# Nanobody design against an SCP2 domain-containing protein

A helix-borne phenylalanine, flanked by methionines, marks this site on an SCP2 domain-containing protein from Wenzhouxiangella marina. Beside it run a short strand and a loop leading into a helix with both oily and charged side chains.

Target sequence: MPSHFHPDKIRDINATVRYVITGQGVWNITVSGGRVIVDQSDRPADATITMSAEDFMGLQSGTLNPMTAFMAGRVAIQGDLDTVLRFQSVFGQ

Starting nanobody: QVQLVESGGGLVQAGGSLRLSCAVSGRTSSISLIGWFRQAPGKEREFVAGIFLLNGSTYVADSAKGRFTISRDNAKNSVYLQMDSLKPEDTALYYCAARQSRGFYSGNPETGFSYWGQGTQVTVSS

Backbone model:
């Protein structure tokens, strides 16, 4: 996640997204003030994304299209979908 | 409230083309996703294509991939479904629907679409 970070794209983002990777763990990614903070604390998030470890690896490798995964119901999203889309544009390929 | 008005349906021969329009009005600032659905007689309604308003990313269902294209015109607050290489199997009532940015998004794509148009008929003759 952080290794594909695009600093110029994140300056307008101020939000926390929680990633729940089934069977692996829970991570919060906070983007604020052009900085990225990763933690596992129990705190509020603007959106929570739940997916399998297999689907997570597919998204990271580029073998699974993010829009296809969402539209097929392979990822569950609670909260603000637009925030999730902004995070995808910053952290994805 | 959000209002959706479809237009552009009609009768067309197989292999032909149609362009559907969805005019979107009302309180649209909370809308994140506009989708096209269709329902043929005796069948369940199915998702055809969608566009995310924030970044313009699109999705087209496998049955229509390579033949249908979804796009938008922000100045006109309209979303279009360009349908090419039409087949008799594409005959259906086509609906435009809108989904708010906040909510729970899981399972069937239809879940979470709170605003629906009245539909426009597309009939493809052999």
């Amino acid at each position: 996640m952080p290794s594909h970070f695009h600093p110029d794209k994140i300056r307008d983002i101020n939000a926390t997204v929680r990633y729940v990777i089934t069977g692996q763990g829970v991570w919060n990614i906070t983007v604020s003030g052009g900085r990225v903070i990763v933690d596992q604390s129990d705190r509020p998030a603007d959106a929570t994304i739940t997916m399998s470890a297999e689907d997570f690896m597919g998204l990271q490798s580029g073998t699974l299209n993010p829009m296809t995964a969402f539209m097929a119901g392979r990822v569950a999203i609670q909260g603000d979908l637009d925030t999730v889309l902004r995070f995808q544009s910053v952290f994805g390929q | 409230q959000v209002q959706l008005v479809e237009s552009g349906g009609g009768l067309v021969q197989a292999g032909g083309s149609l362009r559907l329009s969805c005019a979107v009005s009302g309180r649209t600032s909370s809308i994140s996703l506009i989708g096209w659905f269709r329902q043929a007689p005796g069948k369940e309604r199915e998702f055809v294509a969608g566009i995310f308003l924030l970044n313009g990313s699109t999705y087209v269902a496998d049955s229509a991939k390579g033949r249908f294209t979804i796009s938008r015109d922000n100045a006109k607050n309209s979303v279009y479904l360009q349908m090419d290489s039409l087949k008799p199997e594409d005959t259906a009532l086509y609906y435009c629907a809108a989904r708010q940015s906040r909510g729970f998004y899981s399972g069937n794509p239809e879940t979470g679409f709170s605003y629906w148009g009245q539909g426009t008929q597309v009939t493809v003759s052999s």

Structures and outcomes alike came from computational prediction rather than experiment. Residues are numbered sequentially along each chain, not by an antibody scheme.

At the start, the binder's CDR2 lay against the target's helices, including Met67, Phe70, Met71 and Leu85. Its CDR3 made backbone hydrogen bonds to target Ile77, Gly79 and Leu81. Each round made one or more swaps in the working design, the best binder up to that point.

## Round 1: Y105D

The Y105D variant's predicted affinity stayed about level with that of the starting design, which was kept. Like the tyrosine, Asp105 in CDR3 touched target Phe70 and hydrogen-bonded to Ile77 backbone to backbone, although binder Phe52 lost contact with Phe70. That bond needs no particular side chain, which may explain why so different a residue was tolerated.

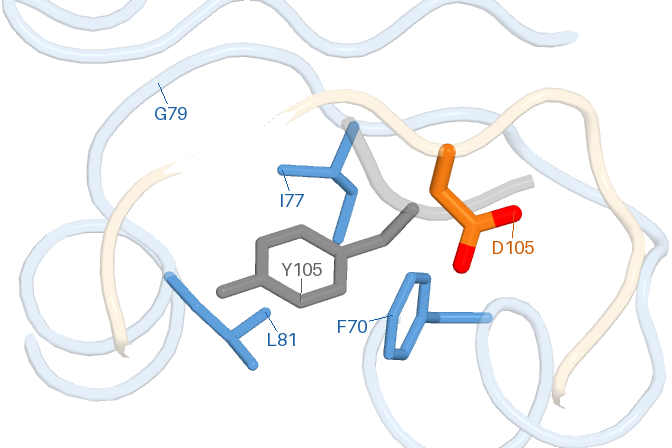
Y105D near target Phe70, Ile77, Gly79 and Leu81, with the old side chain gray, the new one orange and target residues blue. In every panel, a dashed line is a polar contact in that particular model; some don't hold up in repeat predictions, and the text doesn't count them.

## Round 2: T111E

Modelled binding by the T111E variant surpassed that of the working design, and the swap was carried forward. Neither threonine nor glutamate at this CDR3 position made lasting contact with the target, so the contacts do not explain the gain.

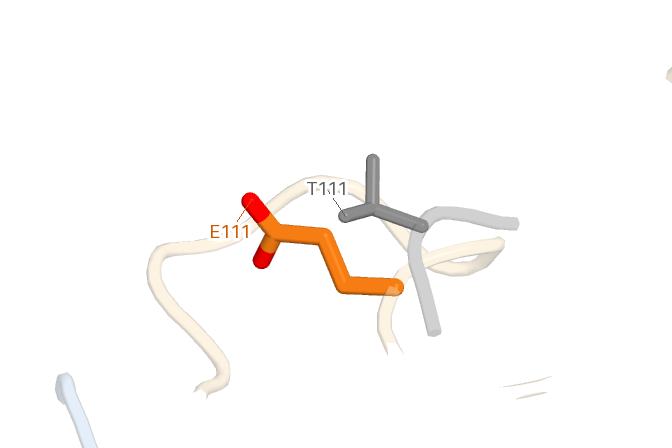
T111E, with no target residue close enough to be drawn.

## Round 3: F104Y

In the F104Y variant, predicted recognition of the target was about equal to the working design's, and the swap was not adopted. Either ring at this CDR3 position rested against Gln78 on the target's strand. The added hydroxyl apparently found nothing useful to do.

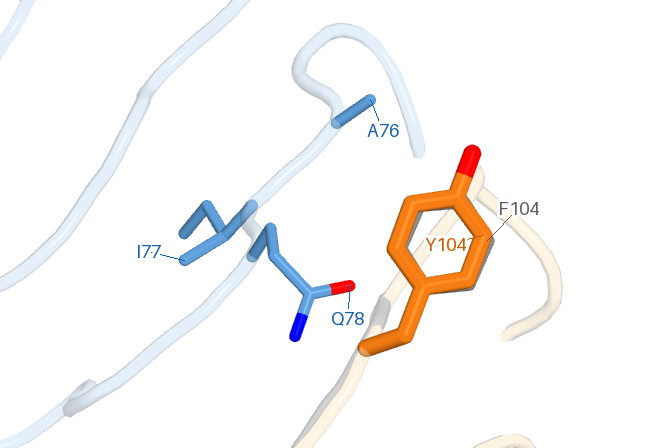
F104Y beside target Ala76, Ile77 and Gln78.

## Round 4: S101V

S101V yielded a binder expected to grip the target less firmly than the working design, and it was dropped. Val101 in CDR3 kept the serine's backbone bond to target Leu81 and added contact with Asp82. Binder Arg102 gained a salt bridge to target Asp80, while binder Tyr105 gained packing against Ile77 but lost a hydrogen bond to the Phe70 backbone. That lost bond, or a branched, oily side chain beside an aspartate, may have outweighed the additions.

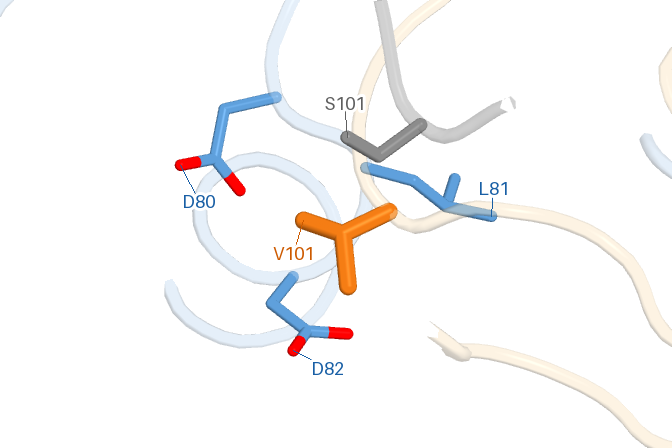
S101V beside target Asp80, Leu81 and Asp82.

## Round 5: L54F, S57T, Y59W

The computed outcome of L54F, S57T and Y59W together was strongly negative for binding, and none was kept. In CDR2, Leu54 had lain against target Asp82, Leu85 and Arg86, Ser57 against Met67, and Tyr59 against Thr68 and Met71. The variant could not be placed reliably on the target. All three swaps added bulk, so crowding is plausible, but no single one can be blamed.

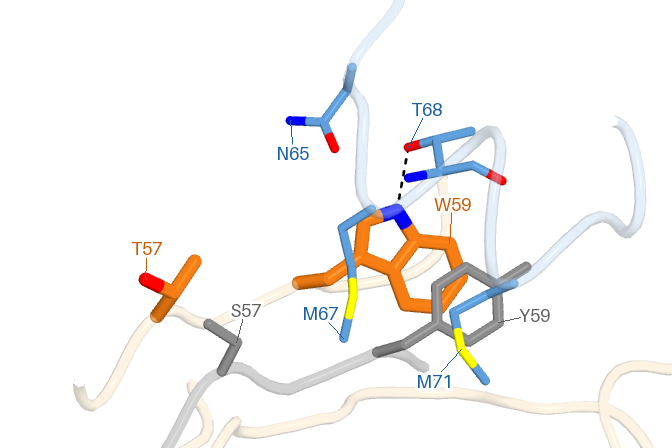
Y59W and S57T near target Asn65, Met67, Thr68 and Met71.

## Round 6: R102G

Between R102G and the working design, the predicted advantage went to the working design by a wide margin. Arg102 in CDR3 had leaned on target Asp80, and with glycine no dependable binding arrangement emerged. The swap removed a positive charge beside an acidic residue and probably loosened a stretch of backbone that bonds to the target.

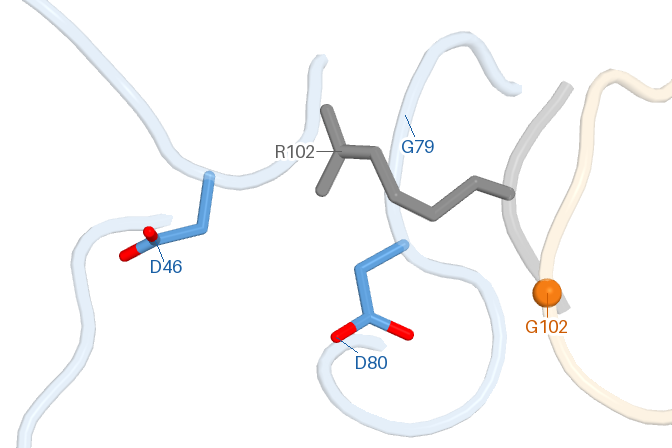
R102G near target Asp46, Gly79 and Asp80.

## Round 7: S101R, G103F, Y105H

With S101R, G103F and Y105H, predicted affinity sank far below the working design's, and the set was discarded. The original residues had supplied CDR3's backbone bonds to target Leu81, Gly79 and Ile77, respectively, and Tyr105 had also touched Phe70 and Gly73. The variant's position on the target was too uncertain to read new contacts. Larger side chains at 101 and 103 may have disrupted the backbone pairing.

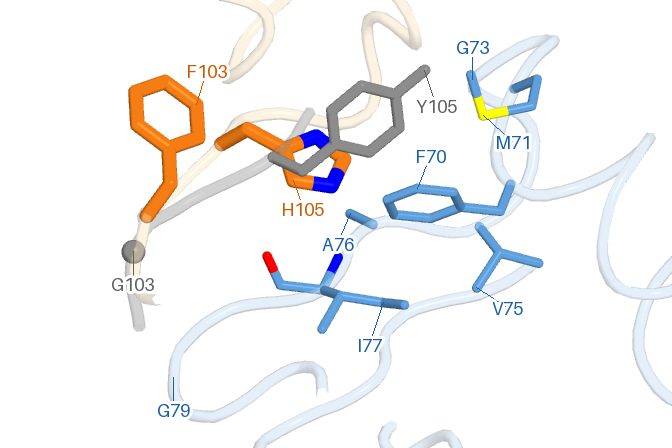
Y105H and G103F near target Phe70, Met71, Gly73, Val75, Ala76, Ile77 and Gly79.

## Round 8: R99L, F104Y, G112M

Modelled binding with R99L, F104Y and G112M far surpassed that of the working design, and all three CDR3 swaps were carried forward. Arg99 had only grazed target Leu81 and Gly112 had made no stable contact, whereas Leu99 and Met112 both settled against target Phe70. Tyr104 stayed on Gln78.

Elsewhere, binder Ser32 gained a hydrogen bond to target Asp82, and binder Arg102 a salt bridge to Asp80. Binder Tyr105 traded its bond to the Phe70 backbone for packing against Ile77. Since F104Y alone had been neutral, the nonpolar cover on Phe70 is the likelier source of the gain, though neither Leu99 nor Met112 was tested alone.

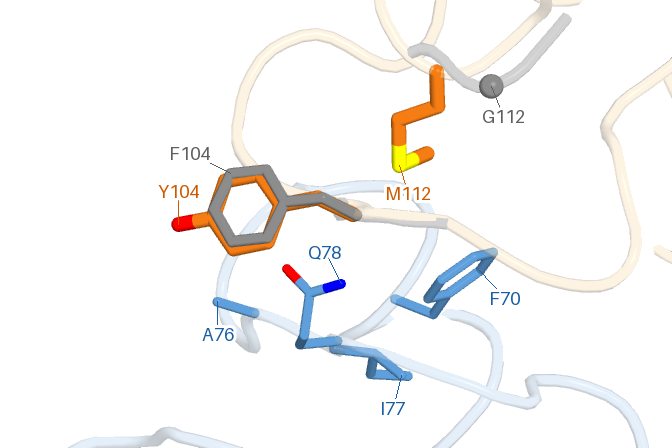
F104Y and G112M near target Phe70, Ala76, Ile77 and Gln78.

## Round 9: S106G, G107R, M112A

In the variant with S106G, G107R and M112A, predicted recognition was poorer than in the working design, which stood. Binder Ser106 had packed against target Ala76, while glycine merely brushed Gly73, Val75 and Ala76. Arg107, like the glycine before it, hardly reached target Ala72 and Gly73, and Ala112 lost the methionine's contact with Phe70. Thinner packing could explain the decline, but the swaps' effects were not separated here.

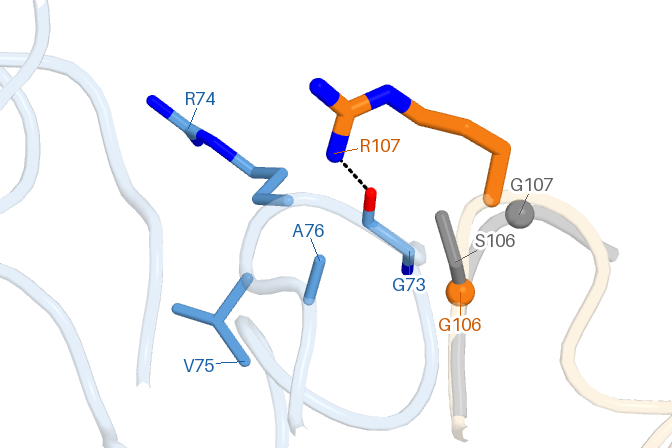
S106G and G107R near target Gly73, Arg74, Val75 and Ala76.

## Round 10: G107R

G107R alone yielded a binder predicted to hold the target less firmly than the working design, and it was set aside. The arginine only skimmed target Gly73, where glycine had skimmed Ala72 and Gly73. The contacts say little, but the binder's loop may need glycine's conformational freedom here. This swap could also account for the loss in round 9.

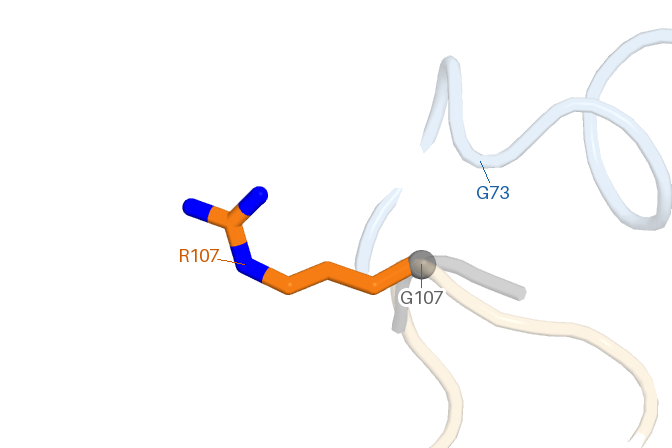
G107R beside target Gly73.

## Round 11: G103F

The computed outcome of G103F was strongly negative for binding, and the glycine stayed. Binder Gly103 had hydrogen-bonded to the backbone of target Gln78 and Gly79. Phe103 instead pressed against Phe70 and Leu81, and binder Phe52 shifted from Phe70 to Leu81.

The bonds at 103 disappeared, along with binder Tyr105's backbone bond to Ile77 and Arg102's salt bridge to Asp80. The ring seems to have pried CDR3 off the target's strand, a cost its new hydrophobic contacts could not repay.

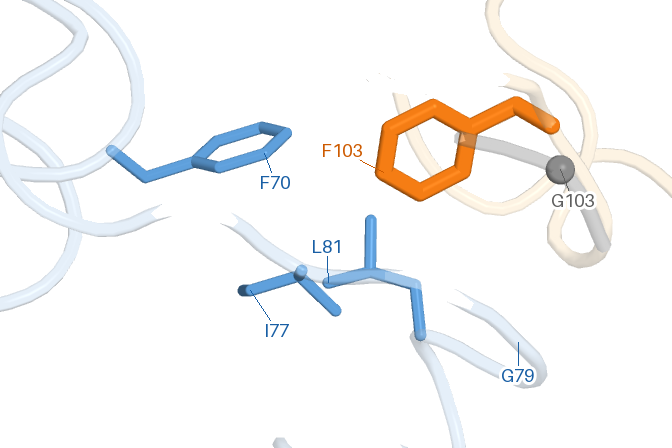
G103F among target Phe70, Ile77, Gly79 and Leu81.

## Round 12: P109F

Between P109F and the working design, the predicted advantage went to the variant, which became the new working design. Proline in CDR3 had touched only target Met71, whereas phenylalanine reached both Met71 and Phe70. Binder Phe52 and Leu99 lost contact with Phe70, and binder Ser106 with Ala76. An aromatic ring spanning both nonpolar side chains was apparently worth those losses.

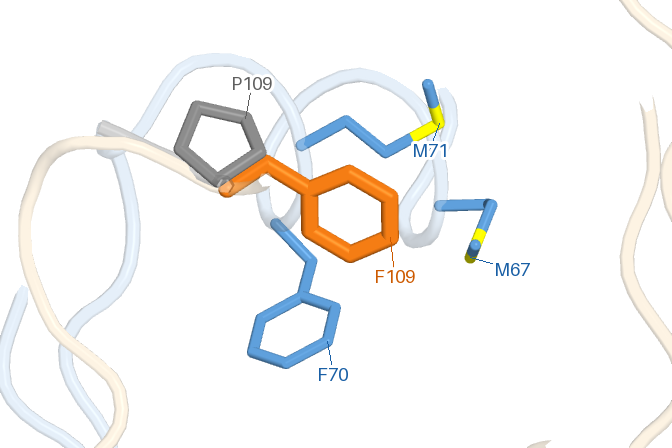
P109F near target Met67, Phe70 and Met71.

## Round 13: G56D

The G56D variant's predicted affinity stayed roughly level with the working design's, and the swap was not adopted. This CDR2 position had no persistent target contact with either residue, so the new charge presumably had little to act on.

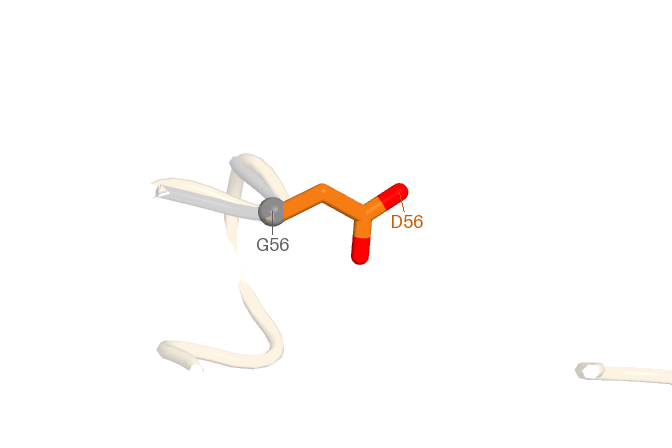
G56D, with no target residue near enough to be shown.

## Round 14: F52I, G107N, F109Y

Modelled binding with F52I, G107N and F109Y trailed far behind that of the working design, and none was retained. Ile52 in CDR2 kept the phenylalanine's contacts with target Met67 and Leu85, and Asn107 sat more closely against Gly73 than glycine had. Tyr109 stayed on Met71 and hydrogen-bonded to its backbone, but left Phe70.

Binder Leu33 gained contact with Met67, and binder Leu99 with Phe70 and Leu81, while binder Leu54 lost Asp82. A smaller side chain at 52, the lost glycine and the shifted ring at 109 could each have contributed.

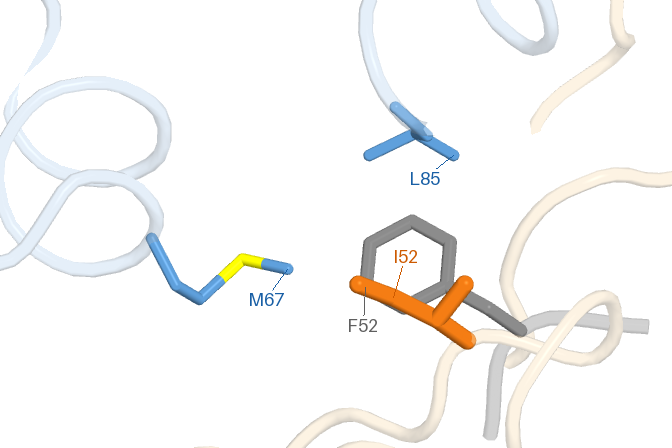
F52I beside target Met67 and Leu85.

## Round 15: F109Y

With F109Y alone, predicted recognition was poorer than in the working design, so phenylalanine remained. Tyr109 again gained a hydrogen bond to the backbone of target Met71 and gave up Phe70, suggesting that the nonpolar contact was worth more than the bond. The decline was smaller than in round 14, so F52I, G107N or both probably added to that loss.

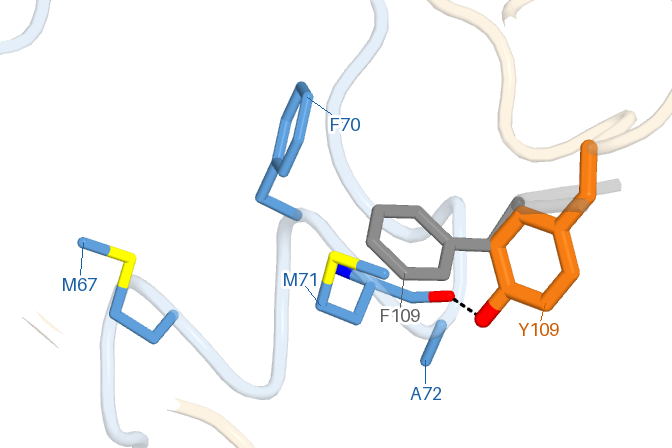
F109Y near target Met67, Phe70, Met71 and Ala72.

## Round 16: S32G, L54K, Y59E

S32G, L54K and Y59E yielded a binder expected to grip less firmly than the working design, and they were dropped. Gly32 in CDR1 lost the serine's hydrogen bond to target Asp82. Lys54 still touched Asp82 but not Leu85 or Arg86, and Glu59 kept Met67 but not Met71.

Binder Phe37, Phe52 and Leu99 picked up target Met71, Leu81 and Phe70, respectively, while binder Phe109 lost Phe70. Charged side chains probably suited this oily surface poorly, though the lost hydrogen bond may also have mattered.

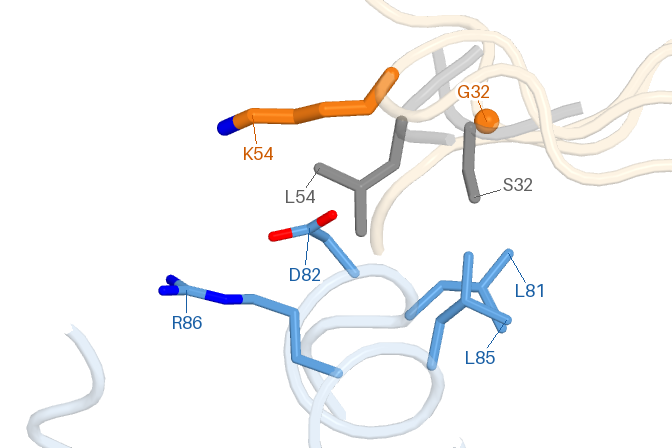
L54K and S32G near target Leu81, Asp82, Leu85 and Arg86.

## The final design

The best design overall came from round 12 and carried R99L, F104Y, P109F, T111E and G112M. It was predicted to bind far better than the starting nanobody, with a confidently modelled interface.

Final sequence: QVQLVESGGGLVQAGGSLRLSCAVSGRTSSISLIGWFRQAPGKEREFVAGIFLLNGSTYVADSAKGRFTISRDNAKNSVYLQMDSLKPEDTALYYCAALQSRGYYSGNFEEMFSYWGQGTQVTVSS

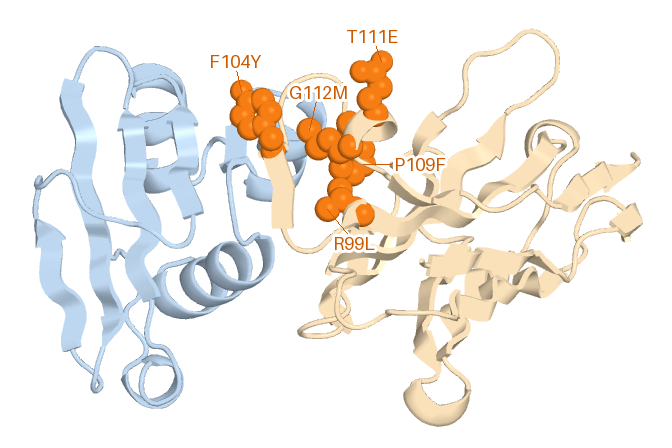
The final complex, with the target pale blue, the binder pale orange and side chains that differ from the start as orange spheres.

## What this target wants from a binder

The predictions favor nonpolar cover over target Phe70 and Met71. Binder Phe109 spanned both, with Tyr105 and Met112 on Phe70, and framework Phe47 and CDR2 Tyr59 on Met71. Binder Phe52 and Leu54 extended that cover across target Met67 and Leu85. Leu99 and Glu111 belonged to favored changes, although neither contacted the target in the final model.

They also favor intact backbone pairing between binder positions 101, 103 and 105 and target Leu81, Gly79 and Ile77. Serine suited 101 and glycine 103, while 104 accepted phenylalanine or tyrosine. At the acidic edge, binder Arg102 paired with target Asp80, and binder Ser32 with Asp82.

The models argue against bulk at 103, valine at 101, and replacing Arg102 with glycine, Gly107 with arginine or Phe109 with tyrosine. Enlarging or charging the CDR2 contact residues also fared poorly, though only combined swaps tested this. New contacts did not improve predicted binding when they came at the cost of the backbone pairing.